Nanobody variants against a bacterial helix-turn-helix domain-containing protein

The target was a bacterial helix-turn-helix domain-containing protein: MATKHLNQIDLAARWNISHRTLERWRWTGEGPRFVKLGGRVVYRLEDVEEYEREQIRASTADIPTKPAA

The starting nanobody, numbered sequentially along its chain, was: EVQLLESGGGEVQPGGSLRLSCAASGFSVSTNTMSWYRQAPGKQREWVSTILGFGTLVYAESVKGRFTISRDNAKNTLYLQMSSLRAEDTAVYYCAKLDPFLIFNFTRPSAYDYWGQGTLVTVKP

All structures, and every judgment of whether a substitution strengthened, weakened or preserved binding, were computed rather than measured.

The first variant introduced F104→N into CDR3 of the starting nanobody, the initial template. Binder F104 lay against the target's helical residues W15, Y51, E52 and Q55 and made a backbone hydrogen bond to target S59. The binder bearing F104→N was predicted to underperform the template by a wide margin and was dropped. It could not be placed on the target with confidence. A small polar amide is probably a poor replacement for a ring that covered a broad, partly aromatic surface.

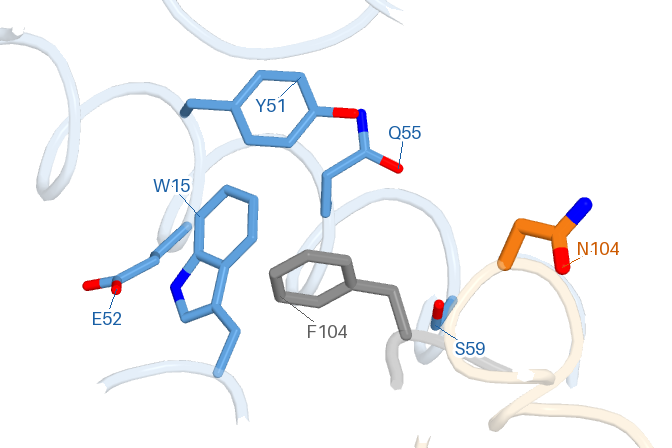
F104→N is laid onto the template's pose, with the old side chain in gray, the new one in orange, and target W15, Y51, E52, Q55 and S59 in blue. Each close-up shows one of several predicted models, with close polar atoms joined by dashes; the text goes by what most predictions agree on, which may be fewer bonds.

T56→K changed a CDR2 threonine that rested against target I56. With this substitution in place, predicted binding was about the same as for the template, which was retained. The lysine still touched target I56, and binder T31 gained a backbone hydrogen bond to target N16. The hydrocarbon stem of lysine can plausibly supply the same modest nonpolar contact as threonine while leaving its charge in solvent.

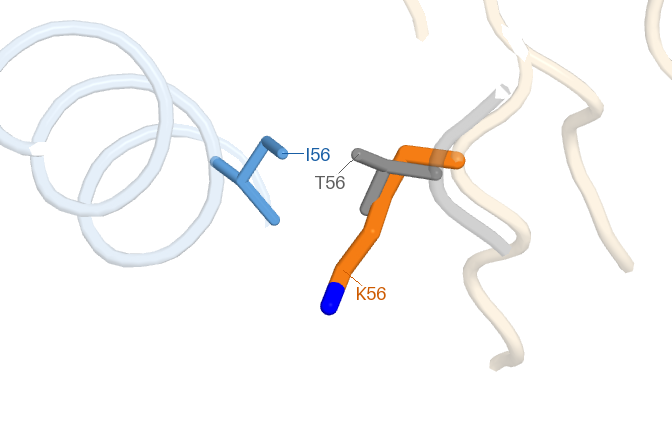
T56→K is shown beside target I56.

D113→G replaced a CDR3 aspartate that had no consistent contact with the target. The computed effect was strongly unfavorable for binding, and the template stayed as it was. No reliable bound arrangement emerged, and the contacts do not explain the loss. One possibility is that the aspartate helps to hold CDR3 in shape, whereas glycine allows the backbone too much freedom.

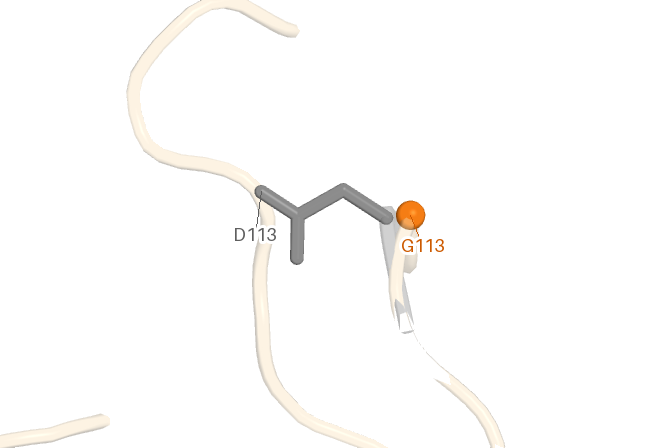
D113→G is laid onto the template's pose, with no target residue near enough to be drawn.

F54→H altered the CDR2 phenylalanine that sat against target R14, W15 and E52. The binder bearing it underperformed the template in the predictions and was set aside. Its position on the target was uncertain. Histidine keeps a flat ring but is smaller and more polar, so it may cover the target's tryptophan and the neighboring side-chain stems less well.

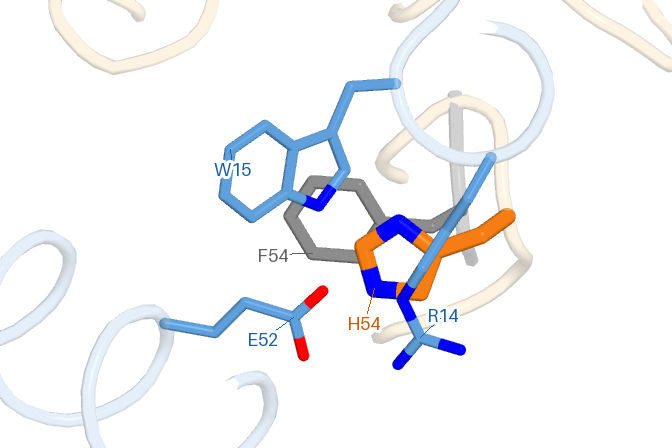
F54→H is shown with target R14, W15 and E52.

I103→A shortened a CDR3 side chain that contacted target W15 and the nearby loop residue I17. With alanine in place, binding was predicted to be much weaker than for the template, so isoleucine stayed. The variant had no dependable placement. A lone methyl group probably cannot reach across the hydrophobic patch that the branched isoleucine covered.

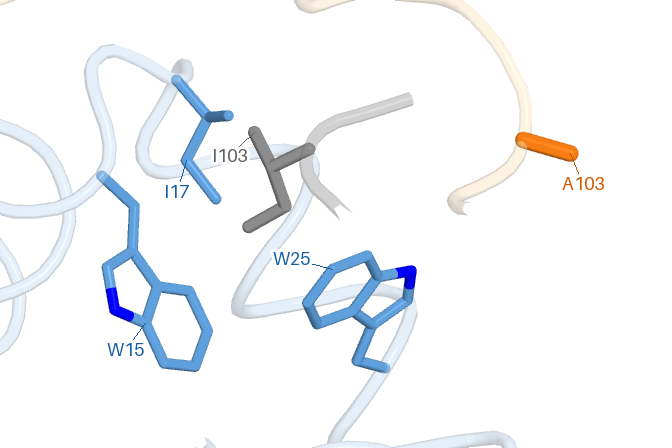
I103→A is laid onto the template's pose near target W15, I17 and W25.

T107→S removed a methyl group from a CDR3 threonine that hydrogen-bonded to the backbone of target S59 and leaned on target I63. The predicted effect was unfavorable for binding, and the substitution was not kept. The bound structure was left unresolved. Since serine retains a hydroxyl, the loss suggests that threonine's methyl also matters, either by touching target I63 or by orienting the hydroxyl for its bond.

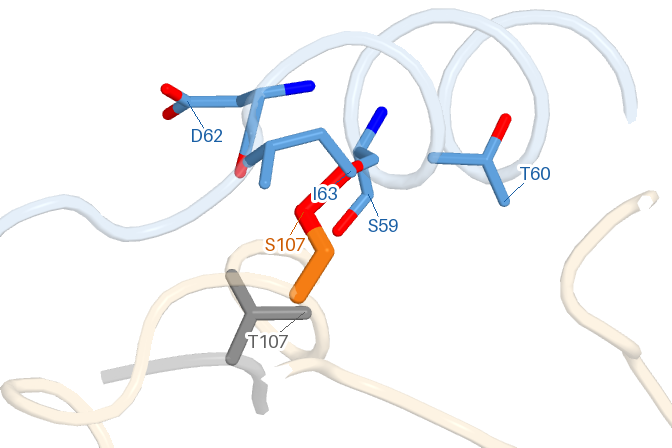
T107→S is shown with target S59, T60, D62 and I63.

I103→D put an acidic residue in place of the CDR3 isoleucine that touched target W15 and I17. The binder bearing it fell far behind the template in predicted binding and was discarded. No convincing complex was obtained. Aspartate is close to isoleucine in length, but pressing its carboxylate against a nonpolar patch would probably strip away water without offering a compensating partner.

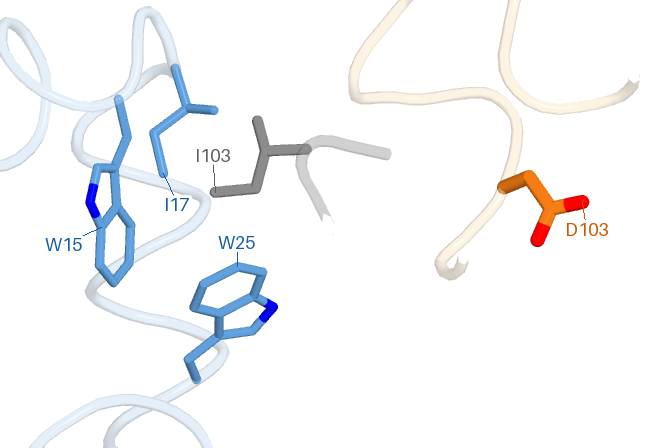
I103→D is laid onto the template's pose beside target W15, I17 and W25.

L52→F exchanged a CDR2 leucine that lay against target I56. With phenylalanine in place, predicted binding was stronger than for the template, and this variant became the new template. The ring kept the contact with target I56. Elsewhere, binder P100 came to rest against target N16, while binder T56 lost touch with target I56. The larger side chain may cover the isoleucine more fully, and a small shift in how the loops sit could also have contributed.

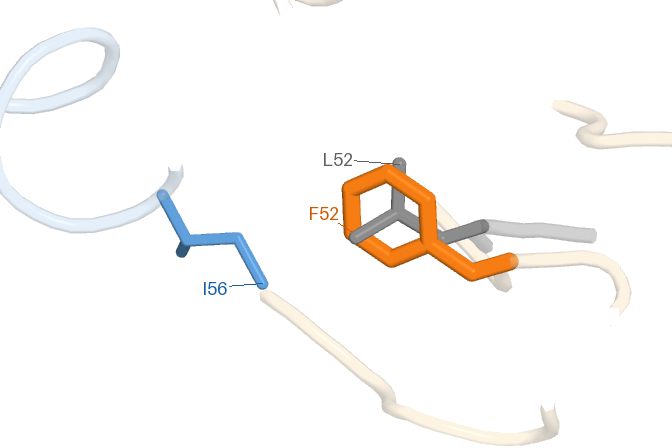
L52→F is shown next to target I56.

F106→Y added a hydroxyl to the CDR3 ring that lay along target I56, S59 and T60. The computed effect was strongly unfavorable for binding, so the L52→F template was retained. The variant could not be positioned reliably. The phenylalanine may fit this stretch of helix so closely that an added hydroxyl either clashes or is buried without a hydrogen-bond partner.

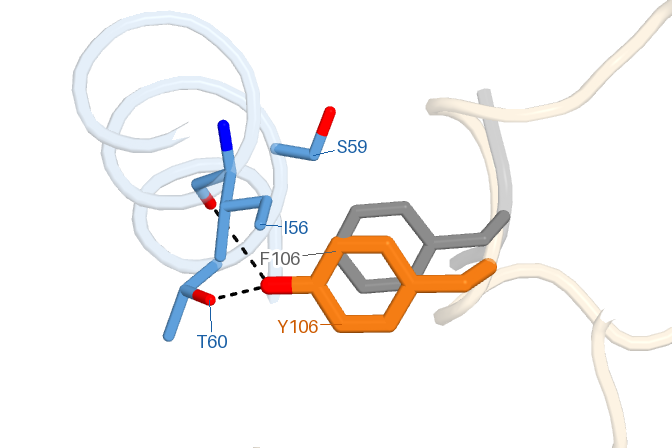
F106→Y is shown with target I56, S59 and T60.

F52→V replaced the template's CDR2 phenylalanine that contacted target I56. The binder bearing valine was predicted to underperform the template badly and was not carried forward. Its binding geometry remained uncertain. Taken with the comparison of leucine and phenylalanine, this suggests that hydrophobicity alone is insufficient at binder position 52, and that the side chain needs enough reach and surface to cover target I56.

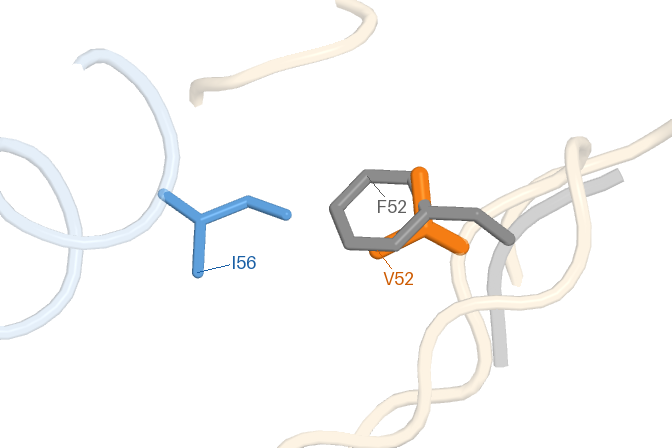
F52→V is shown beside target I56.

N32→A removed the CDR1 amide that hydrogen-bonded to N16 in a loop of the target. With alanine in place, modelled binding was weaker than for the template, and asparagine was kept. The alanine only grazed target N16, and binder P100 lost its contact with that residue too. The hydrogen bond probably helps to hold this target loop close to the binder, which a methyl group cannot do as well.

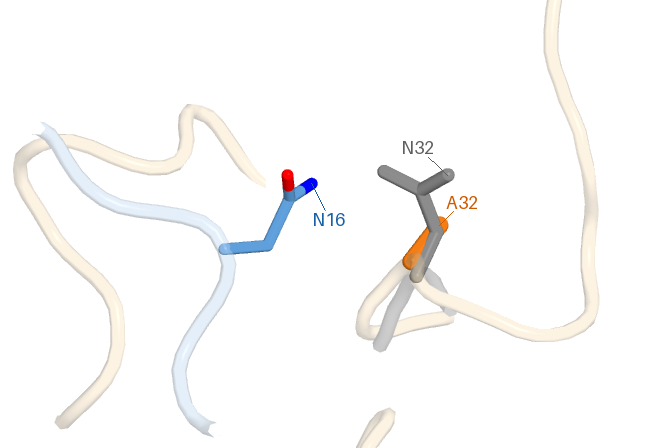
N32→A is shown with target N16.

F101→L changed a CDR3 phenylalanine that made only glancing contact with target I17, T21 and R24. The predicted effect was favorable for binding, and the template now carried L52→F/F101→L. The leucine settled against target T21, and binder F104 gained a contact with target I56. A smaller, more flexible aliphatic side chain may fit this helical surface better than a rigid ring, allowing the rest of CDR3 to sit more closely.

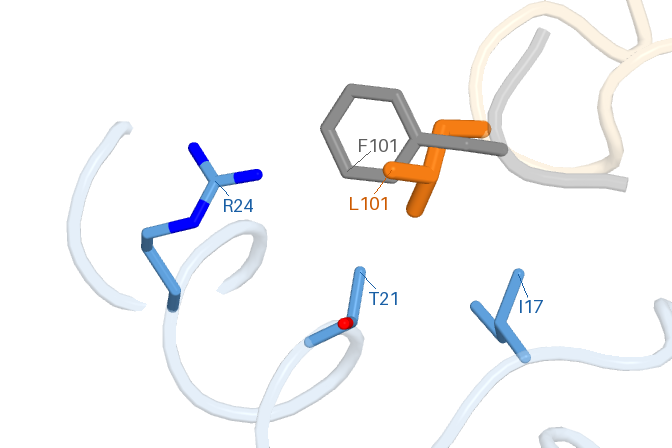
F101→L is shown with target I17, T21 and R24.

F106→G removed the CDR3 side chain that covered target I56, S59 and T60. The binder bearing glycine did far worse than the template in the predictions and was dropped. No trustworthy placement was found. Losing the ring probably left this part of the helix uncovered and loosened the loop. Together with the tyrosine result, this points to a site closely matched to phenylalanine.

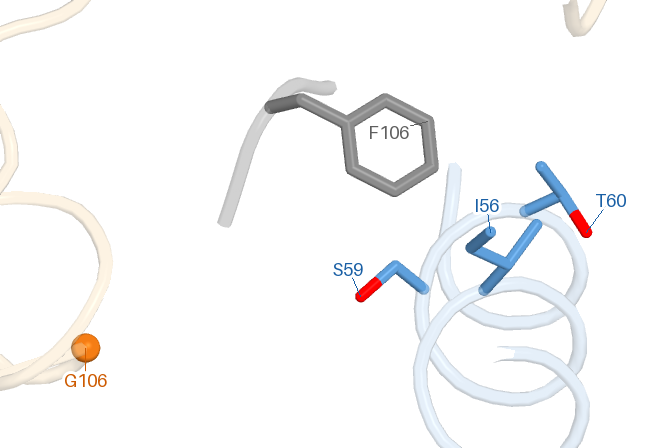
F106→G is laid onto the template's pose near target I56, S59 and T60.

F104→Y modified the CDR3 residue that, in this template, touched target W15, Y51, E52, Q55 and I56 and made a backbone hydrogen bond to target S59. With tyrosine in place, binding was predicted to be weaker, so the template was unchanged. The tyrosine preserved the hydrogen bond and the contacts with target Y51, E52 and Q55, but lost those with W15 and I56. Accommodating a polar hydroxyl at the tip may have nudged the ring away from these nonpolar partners.

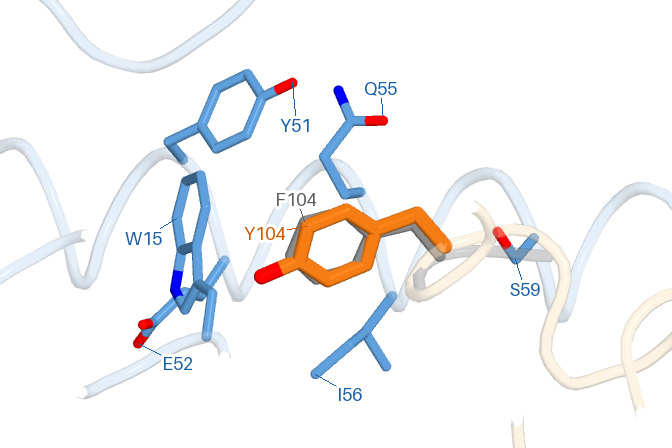
F104→Y is shown among target W15, Y51, E52, Q55, I56 and S59.

I103→W enlarged the CDR3 isoleucine, whose partner in this template was target W15. The computed effect was strongly unfavorable for binding, and the variant was set aside. The tryptophan reached target W15, Y51, E52 and Q55, while binder F104 lost target W15, E52 and I56 and picked up W25. The bulky ring appears to have taken over its neighbor's site and displaced it, so the wider reach of one residue came at the expense of the loop's overall fit.

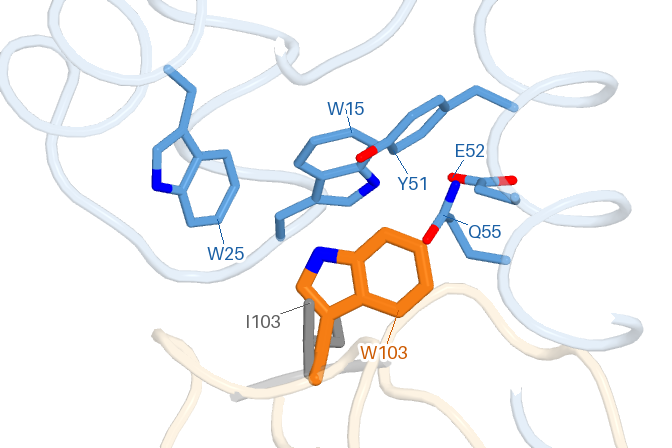
I103→W is shown with target W15, W25, Y51, E52 and Q55.

F104→K put a basic side chain at the CDR3 position that contacted target W15, Y51, E52, Q55 and I56 and had the backbone hydrogen bond to S59. The binder bearing lysine was predicted to fall far short of the template and was discarded. It had no well-defined bound position. Although target E52 offered a possible charge partner, a slender charged chain probably could not replace the broad face of an aromatic ring.

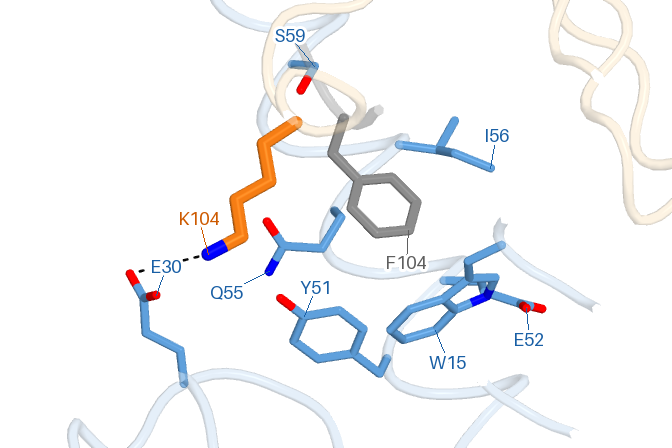
F104→K is shown with target W15, E30, Y51, E52, Q55, I56 and S59.

T107→L replaced the CDR3 threonine that hydrogen-bonded to the backbone of target S59 and, in this template, touched target T60 and I63. With leucine in place, predicted binding was much weaker than for the template, so threonine stayed. Leucine still touched target T60 and I63, but the hydrogen bond was gone. The binder's framework residue W47 also lost those same partners, and binder F104 lost target W15. The missing hydroxyl and the crowding of W47 by a larger side chain probably both contributed.

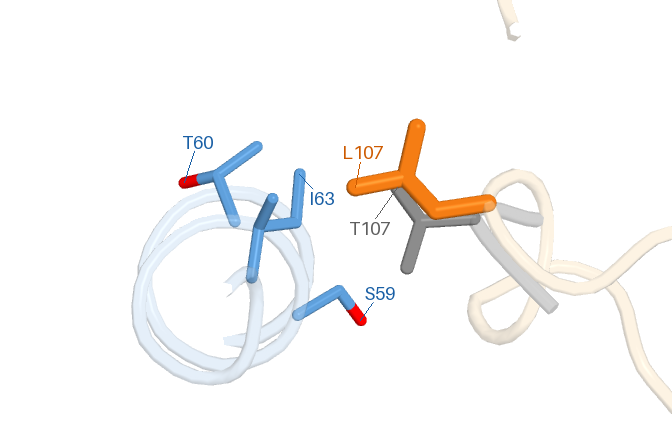
T107→L is shown beside target S59, T60 and I63.

F104→W enlarged the CDR3 ring that lay against target W15, Y51, E52, Q55 and I56, alongside the backbone hydrogen bond to S59. The predicted effect was favorable for binding, and the substitution joined the template. Tryptophan kept the hydrogen bond and all of these contacts except that with target I56. Its broader ring may cover the site more completely. Tyrosine had also given up I56, but only tryptophan held on to target W15, which may help to explain their different outcomes.

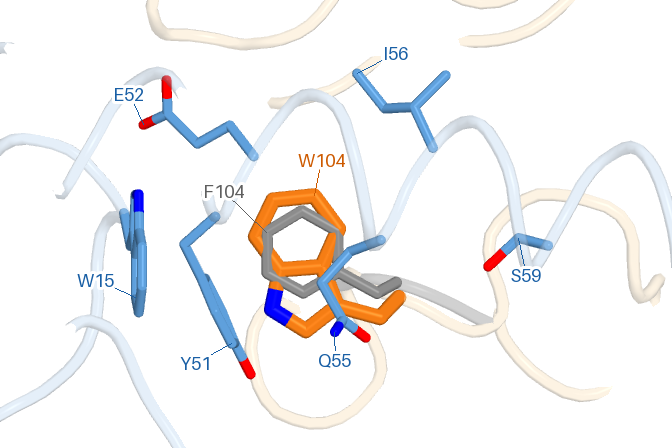
F104→W is shown among target W15, Y51, E52, Q55, I56 and S59.

F54→E introduced an acid in place of the CDR2 ring that rested on target R14, W15 and E52. The binder bearing glutamate greatly underperformed the template in the predictions and was not kept. The glutamate still lay against target R14, but it lost W15 and brought its negative charge close to target E52. Repulsion and the loss of aromatic packing probably outweighed any attraction to the arginine, consistent with the milder penalty for histidine.

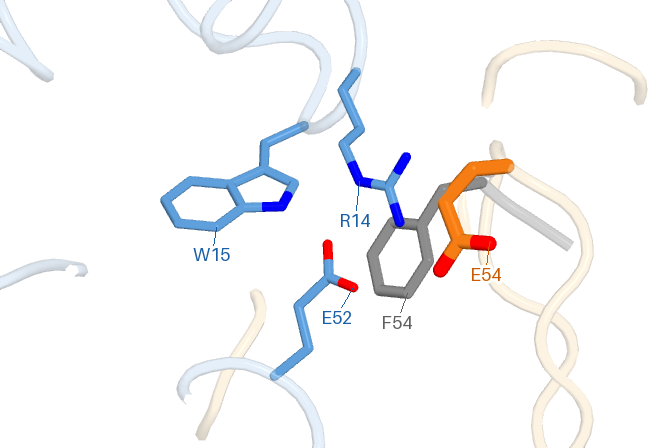
F54→E is shown with target R14, W15 and E52.

The best design overall carried L52→F/F101→L/F104→W. It had a confidently modelled interface and was predicted to bind far better than the starting nanobody. Its sequence was: EVQLLESGGGEVQPGGSLRLSCAASGFSVSTNTMSWYRQAPGKQREWVSTIFGFGTLVYAESVKGRFTISRDNAKNTLYLQMSSLRAEDTAVYYCAKLDPLLIWNFTRPSAYDYWGQGTLVTVKP

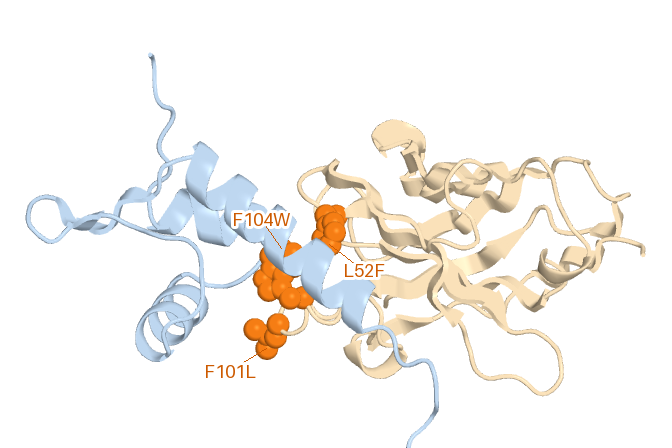
The whole final complex is shown with the target in pale blue, the binder in pale orange, and the side chains that differ from the start as orange spheres.

Against this target, the predictions favored a largely hydrophobic interface led by CDR3, with each side chain sized to its site. Binder position 104 did best with a broad aromatic ring over target W15, Y51, E52 and Q55, with tryptophan ahead of phenylalanine and tyrosine behind both. Position 103 favored isoleucine against target W15, position 106 phenylalanine along target I56, S59 and T60, and position 101 leucine against target T21. In CDR2, phenylalanine was preferred both at 52, over target I56, and at 54, against target R14, W15 and E52, while position 56 accepted either threonine or lysine.

The predictions also favored keeping the hydrogen bonds from binder N32 to target N16 and from binder T107 to the backbone of target S59. In the final model, binder W47, V58 and P100 added packing and binder R108 formed a salt bridge with target D62, although none of these was varied. The changes to avoid, by the same predictions, were charged residues at binder positions 54, 103 and 104, small side chains at 52, 103, 104 and 106, extra bulk at 103 and 107, and a ring hydroxyl at 104 or 106. Glycine in place of binder D113 was also strongly disfavored, even though that residue lay outside the modelled interface.